The target is Protein NATD1 from Drosophilinae.

Target sequence: MNYALGLGEERSYGTHIVIRHTRDRFYTDINEIRAELQYTIRDGVMTIRSTNVPKELGGHGIGKLLAKAALDYALLNGQFIVIKCRFVQYYIDKYEPQYAEYILK

Starting nanobody, numbered sequentially: QVQLVESGGGLVQAGGSLRLSCAASGSTFIPLRMGWYRQAPGKQRELVAAINNGGNTVYADSVKGRFTISRDNAKNTVYLQMNSLKPGDTAVYYCNLLALVRGRLETYWGQGTQVTVSS

Predicted structure:
């Protein structure tokens, strides 16, 4: 079930991964180690700028969860989307090509 | 199920104008974004213009200053006013809707309306 995420809202993924959201990032903290995706919003355009998953958190699909959370948030809030992040572009191209129609070039 | 019906296409001389309409109807939905895409023979479909539920708009560079997208929220209808048409605007124009339906993001496409611009 996909919902619009408000500021400070969160979603659980799997049994232990919780994605939270602030004004400028989606993130998860596991054992005090943070993985995050940073973005800005201006004039109805969300620009996804970076995704950083520390090595300690690698191999669990956290980058994909961050990308999905950000893309779904943008669409649920009617934001236009610009991708400046290589990982998120790769995620769309390989796993979720349906988002491509909504990415500004 | 939501259906999109485009209208307003046709044949027009270069320099002329057309107004496209797209009405969304069917099952209960929350419109998030509506827009127009076009596809000329042998080319990839491209975004022409879109408007979101906050009234923000985007346009392809090739149509800026000539095309205007607008919507009538009460009718769930989006319009594309196309001025100063050029032969290069010849294409099938498709309406696109991104909507929330029963808690899910759903995408809908119209069947397309032909726009032909003669020199």
């Amino acid at each position: 079930m996909n919902y619009a995420l408000g500021l400070g809202e969160e979603r659980s993924y799997g049994t232990h991964i919780v994605i939270r959201h602030t004004r400028d990032r989606f993130y998860t903290d596991i054992n005090e180690i943070r993985a995050e995706l940073q973005y800005t919003i201006r004039d109805g355009v969300m620009t996804i700028r970076s995704t950083n998953v520390p090595k300690e958190l690698g191999g669990h699909g956290i980058g994909k969860l961050l990308a999905k959370a950000a893309l779904d948030y943008a669409l649920l809030n009617g934001q236009f989307i610009v991708i400046k992040c290589r990982f998120v572009q790769y995620y769309i191209d390989k796993y979720e090509p349906q988002y491509a129609e909504y990415i500004l070039k | 199920q939501v259906q999109l019906v485009e209208s307003g296409g046709g044949l027009v001389q270069a320099g002329g104008s057309l107004r496209l309409s797209c009405a969304a109807s069917g099952s209960t939905f929350i419109p998030l974004r509506m827009g127009w895409y076009r596809q000329a023979p042998g080319k990839q479909r491209e975004l022409v213009a879109a408007i979101n539920n906050g009234g923000n708009t985007v346009y392809a560079d090739s149509v800026k200053g000539r095309f205007t997208i607008s919507r009538d929220n009460a009718k769930n209808t989006v319009y594309l006013q196309m001025n100063s048409l050029k032969p290069g605007d010849t294409a099938v124009y498709y309406c696109n809707l991104l909507a929330l339906v029963r808690g899910r993001l759903e995408t809908y496409w119209g069947q397309g309306t032909q726009v032909t611009v003669s020199s």

All structures and outcomes here come from computational prediction, so real binding may differ.

The first candidate makes the binder swaps V58P and L97I. V58, in CDR2, rests against the target's F80 and L104, while L97, in CDR3, has no stable contact. Binding-wise, the variant is predicted to be badly impaired, and the starting nanobody remains the working design. No reliable pose emerges. Proline lacks a backbone NH and could disturb the strand around position 58, though the swaps aren't tested apart.

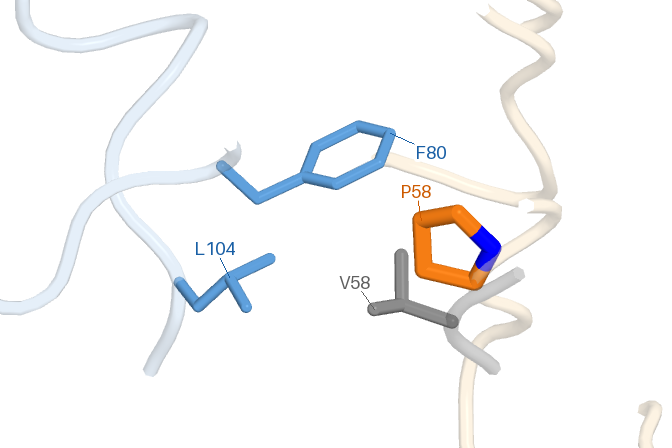
V58P beside target F80 and L104, with the old side chain gray, the new one orange and target residues blue. Throughout, dashed lines are the polar contacts of just the one model drawn; the discussion ignores those that don't recur across predictions.

Next come N56Q, at a CDR2 residue touching target G44, and L100G, at a CDR3 residue grazing target L76. Here is the computed call: binding is up, and both swaps enter the working design. Q56 lies against target D43, G100 makes no lasting contact, and binder N96 gains a hydrogen bond to target Y102. Glutamine's reach or glycine's flexibility could be responsible.

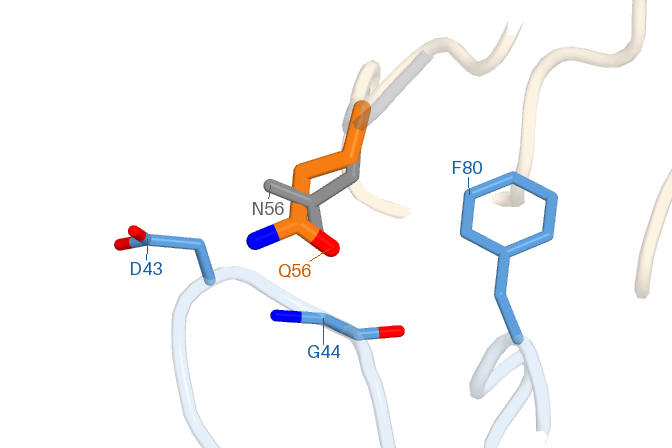
N56Q with target D43, G44 and F80.

L32M changes a CDR1 leucine sitting on target L76, and L98F a CDR3 leucine against target L75 and Y102. Carrying both, the binder is expected to bind far worse than the working design. M32 shifts to target N77. F98 keeps the old partners, but binder R33 and N96 lose target Y102, and binder L105 loses target D72. The ring may be prying its neighbors away.

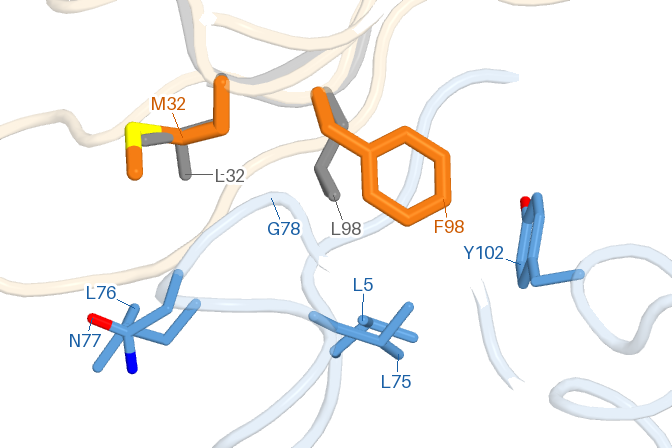
L98F and L32M near target L75, L76, N77 and Y102, with the old binder laid onto the new pose.

Another candidate combines L32I, N52T, Q56L and L98Y. The leucines cover target L75, L76 and Y102, Q56 touches target D43, and N52, in CDR2, hydrogen-bonds to the target's G78 backbone beside F80. The model says this set greatly weakens the interface. It finds no convincing pose, so blame can't be assigned.

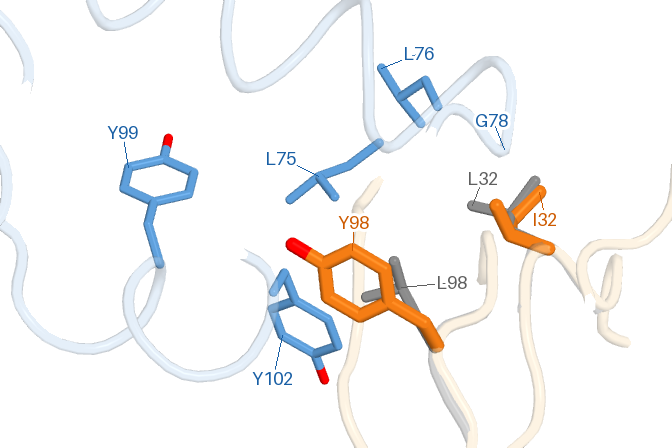
L98Y and L32I near target L75, L76 and Y102, laid onto the earlier pose.

Q56N restores asparagine beside target D43, while L98M replaces the leucine on target L75 and Y102. If tested, this pair should come out far behind the working design. N56 hydrogen-bonds to the target backbone at D43 and G44, and M98 keeps leucine's partners. Yet the same neighboring contacts vanish as with L98F, suggesting that position 98 needs leucine's particular shape.

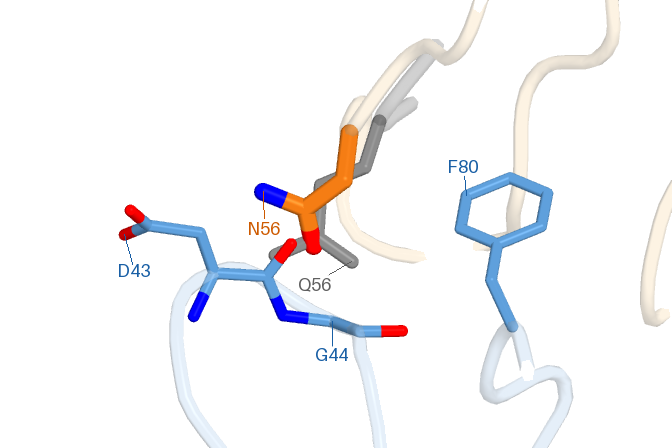
Q56N with target D43, G44 and F80.

In CDR2, N52S shortens the residue bonded to target G78, and N53G removes a side chain brushing target N77 and G78. Together they leave the predicted hold much looser. S52 still touches target F80 but loses the hydrogen bond, probably for lack of reach, and G53 has no steady partner. A new bond from binder R33 to the target's Y102 backbone doesn't compensate.

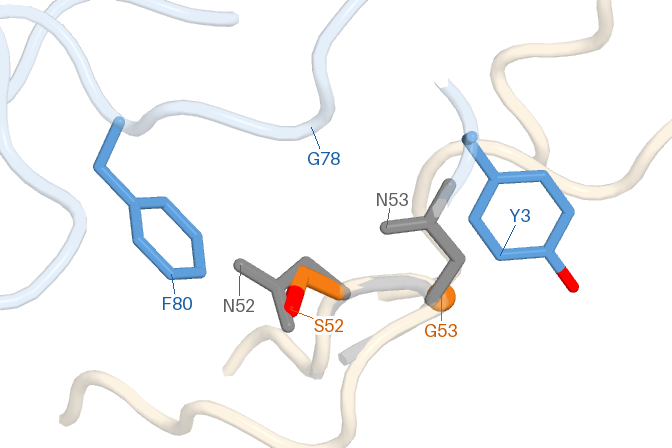
N52S and N53G near target G78 and F80, with the old binder laid onto the new pose.

N52D and N53Y revisit the residues facing target G78, alongside N96R and L98E, where the old residues both meet target Y102. Binding-wise, this variant is modelled as severely impaired. It has no dependable pose. Possibly the new charges are costly to bury, especially glutamate against the target's nonpolar L75.

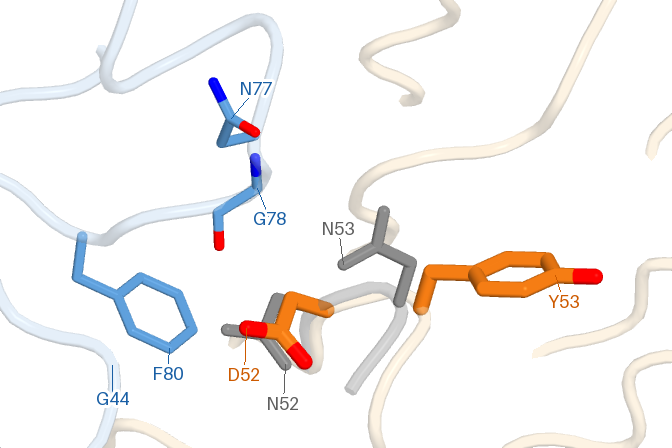
N52D and N53Y near target N77, G78 and F80, laid onto the earlier pose.

Both L32I and R33K fall in CDR1, where leucine meets target L76 and arginine lies along target F80 and Y102. The predicted call is that binding is sharply down. I32 only skims the surface around L76, K33 keeps F80 but loses Y102, and binder L105 leaves target D72. Even these conservative swaps appear to spoil the fit.

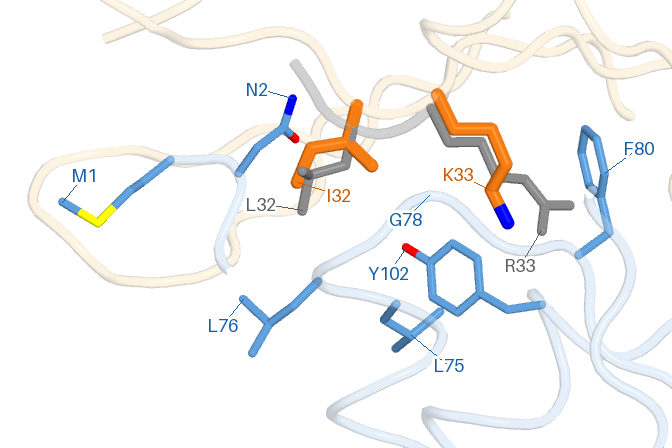
R33K and L32I near target L75, L76, F80 and Y102.

R33I changes that same arginine, and T107D replaces a CDR3 threonine hydrogen-bonded to target Y102. With these, the binder is predicted to improve on the working design, and both are kept. I33 settles against target G78 and F80. D107 retains the hydrogen bond, and both it and binder N96 now pack against Y102. Isoleucine plausibly suits the aromatic F80, while aspartate is a good acceptor for a tyrosine hydroxyl. Either could supply the gain.

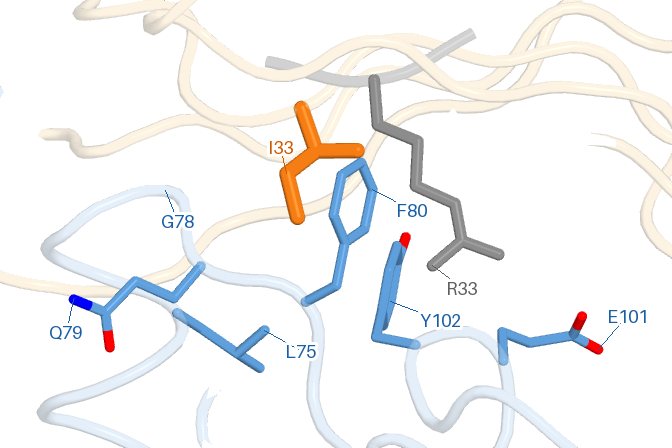
R33I with target G78, F80 and Y102.

Then come N52K, at the hydrogen bond to target G78, and G103N, at a CDR3 glycine just reaching target L76. The model says they weaken the interface drastically. No trustworthy pose results. Lysine may be too long for asparagine's spot, although G103N could contribute.

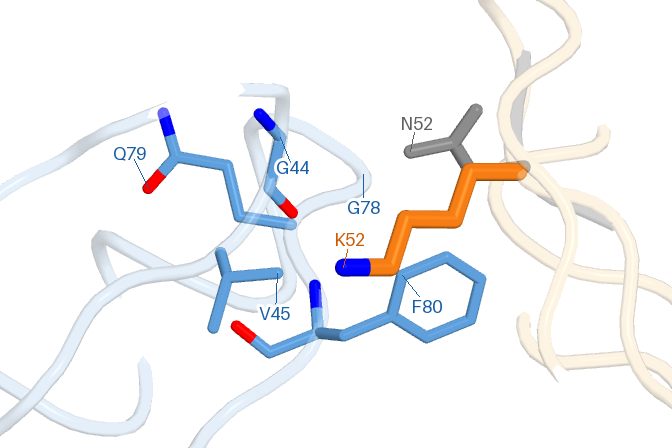
N52K near target G78, Q79 and F80, laid onto the earlier pose.

I33K replaces the isoleucine on target G78 and F80, and G103D the glycine near target L76. If tested, the candidate should trail the working design. K33 keeps F80 and hydrogen-bonds to the target's Q79 backbone, and D103 forms a backbone-to-backbone bond with target L5, but binder L105 loses target D72. The new polar contacts may not repay the lost packing.

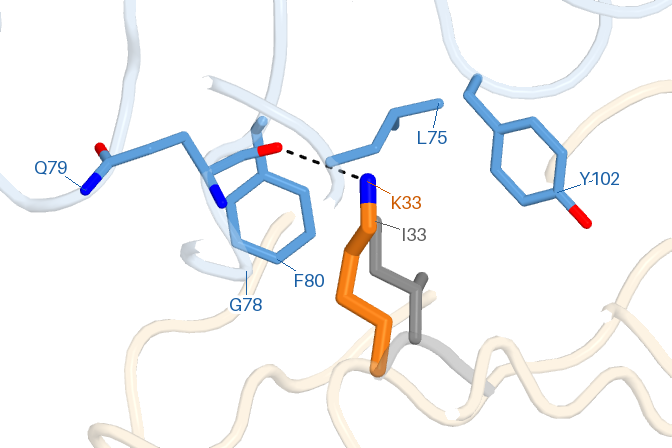
I33K with target G78, Q79 and F80.

G103A adds a methyl near target L76, while L105R replaces a CDR3 leucine spanning target D72, L75 and L76. The pair leaves the computed grip far looser. A103 still just grazes L76. R105 makes a salt bridge with D72 and a hydrogen bond to target Y99, keeping L75 but giving up L76. Covering the target's leucines seems to matter more than pairing charges.

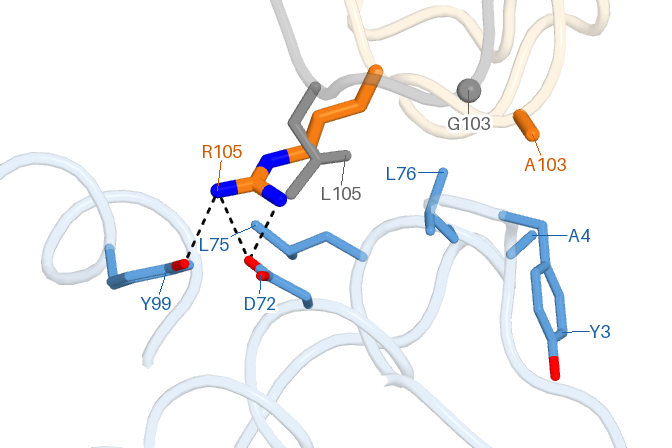
L105R and G103A near target D72, L75, L76 and Y99.

L97I and G103S alter CDR3 residues that only brush target Y102 and L76, respectively. Predicted binding is about unchanged, and neither swap is kept. I97 has no persistent contact, and S103 stays marginal. This tolerance points to V58P as the likelier problem in the first candidate.

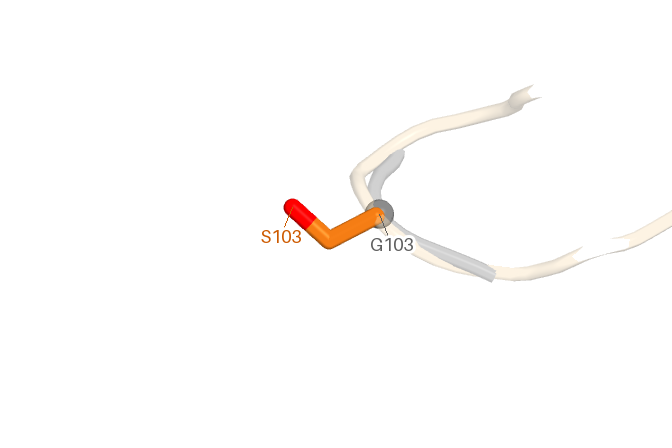
G103S, with no target residue close enough to draw.

The next set is G54N and V58A in CDR2 with V101L and E106V in CDR3. Only V58 has regular partners, target F80 and L104. The computed call is that binding is up, and all four join the working design. A58 keeps both partners and the others still make no stable contact, so the contacts don't explain the gain.

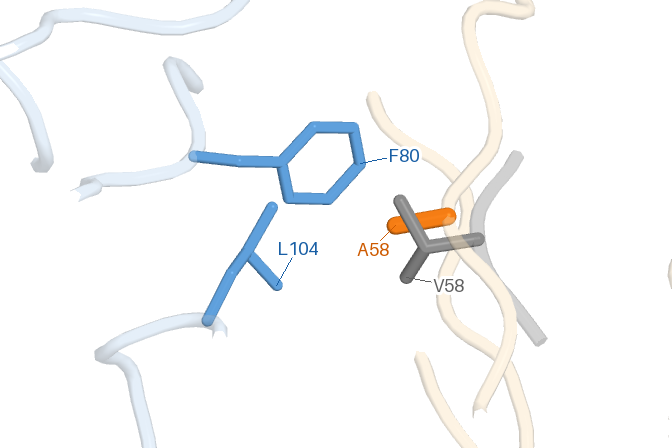
V58A with target F80 and L104.

I33F and Q56F put rings where isoleucine meets target G78 and F80 and glutamine meets target D43. Carrying them, the binder is expected to be heavily impaired relative to the working design. F33 spreads onto target L75 and Q79, and F56 adds target G44. Touching more doesn't help here, perhaps because F33 crowds the site or F56 covers an acidic residue.

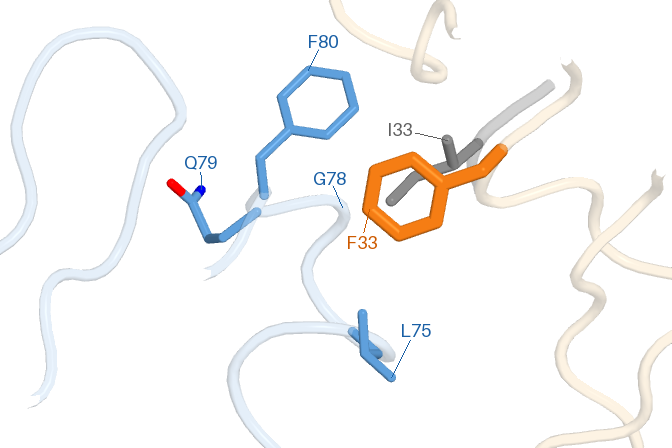
I33F with target L75, G78, Q79 and F80.

G103A, beside target L76, is now paired with D107E, which lengthens the acid bonded to target Y102. The model says the interface weakens. Both positions keep their contacts, leaving no visible cause, though glutamate's extra flexibility might carry a cost.

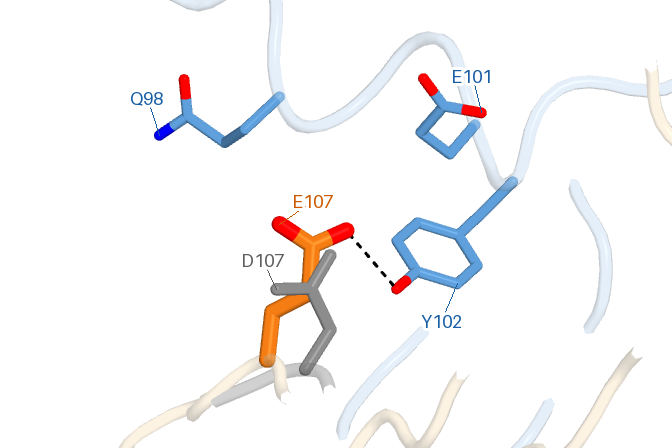
D107E with target Q98, E101 and Y102.

A50V and N52F enlarge CDR2 residues on target F80, L105Y replaces the leucine over target D72, L75 and L76, and D107T restores threonine at target Y102. If tested, this should land well behind the working design, by a wide margin. The model can't place it reliably. Added bulk and the loss of N52's hydrogen bond are both plausible causes.

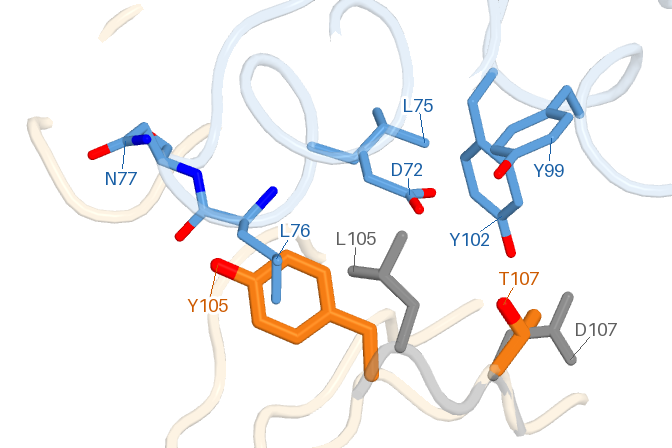
L105Y and D107T near target D72, L75, L76 and Y102, laid onto the earlier pose.

L32Y and L98Y replace the leucines on target L76 and on target L75 and Y102. They leave the predicted hold far looser. No credible pose appears, possibly because tyrosines are too large for these leucine-shaped sites.

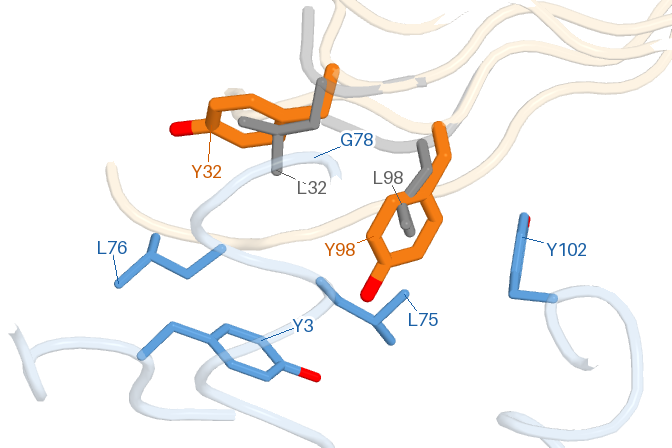
L98Y and L32Y near target L75, L76 and Y102, laid onto the earlier pose.

The best design overall carries R33I, G54N, N56Q, V58A, L100G, V101L, E106V and T107D. It has a confidently modelled interface and is predicted to bind far better than the start.

Final sequence: QVQLVESGGGLVQAGGSLRLSCAASGSTFIPLIMGWYRQAPGKQRELVAAINNNGQTAYADSVKGRFTISRDNAKNTVYLQMNSLKPGDTAVYYCNLLAGLRGRLVDYWGQGTQVTVSS

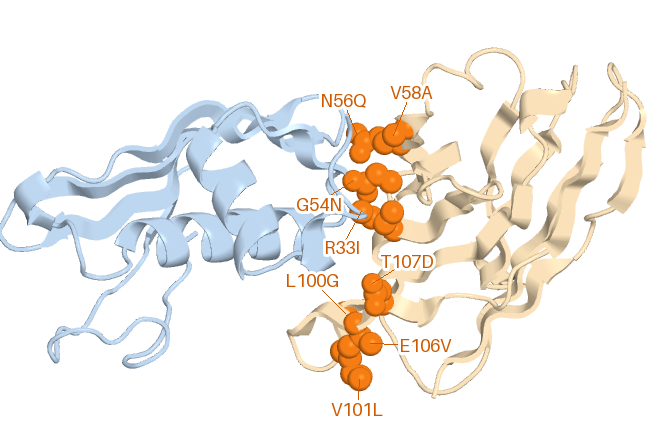
The final complex, with the target pale blue, the binder pale orange and side chains changed from the start as orange spheres.

For this target, the predictions favor leucines at binder positions 32, 98 and 105 to cover the helix bearing L75 and L76. Around target F80, they favor compact nonpolar residues, I33, A50 and A58, plus N52 to bond with the target's G78 backbone. Target Y102 is met by short polar side chains, N96 and D107, and target D43 by Q56. Framework Y37, R45 and W109 hold target E101 through a backbone hydrogen bond, a salt bridge and packing, though none was varied.

The predictions argue against replacing N52 or those three leucines, against lysine or phenylalanine at 33, and against proline at 58. Since swaps always came in groups, these preferences are inferences, but extra bulk and new polar bonds repeatedly fail to improve modelled binding when the existing packing is disturbed.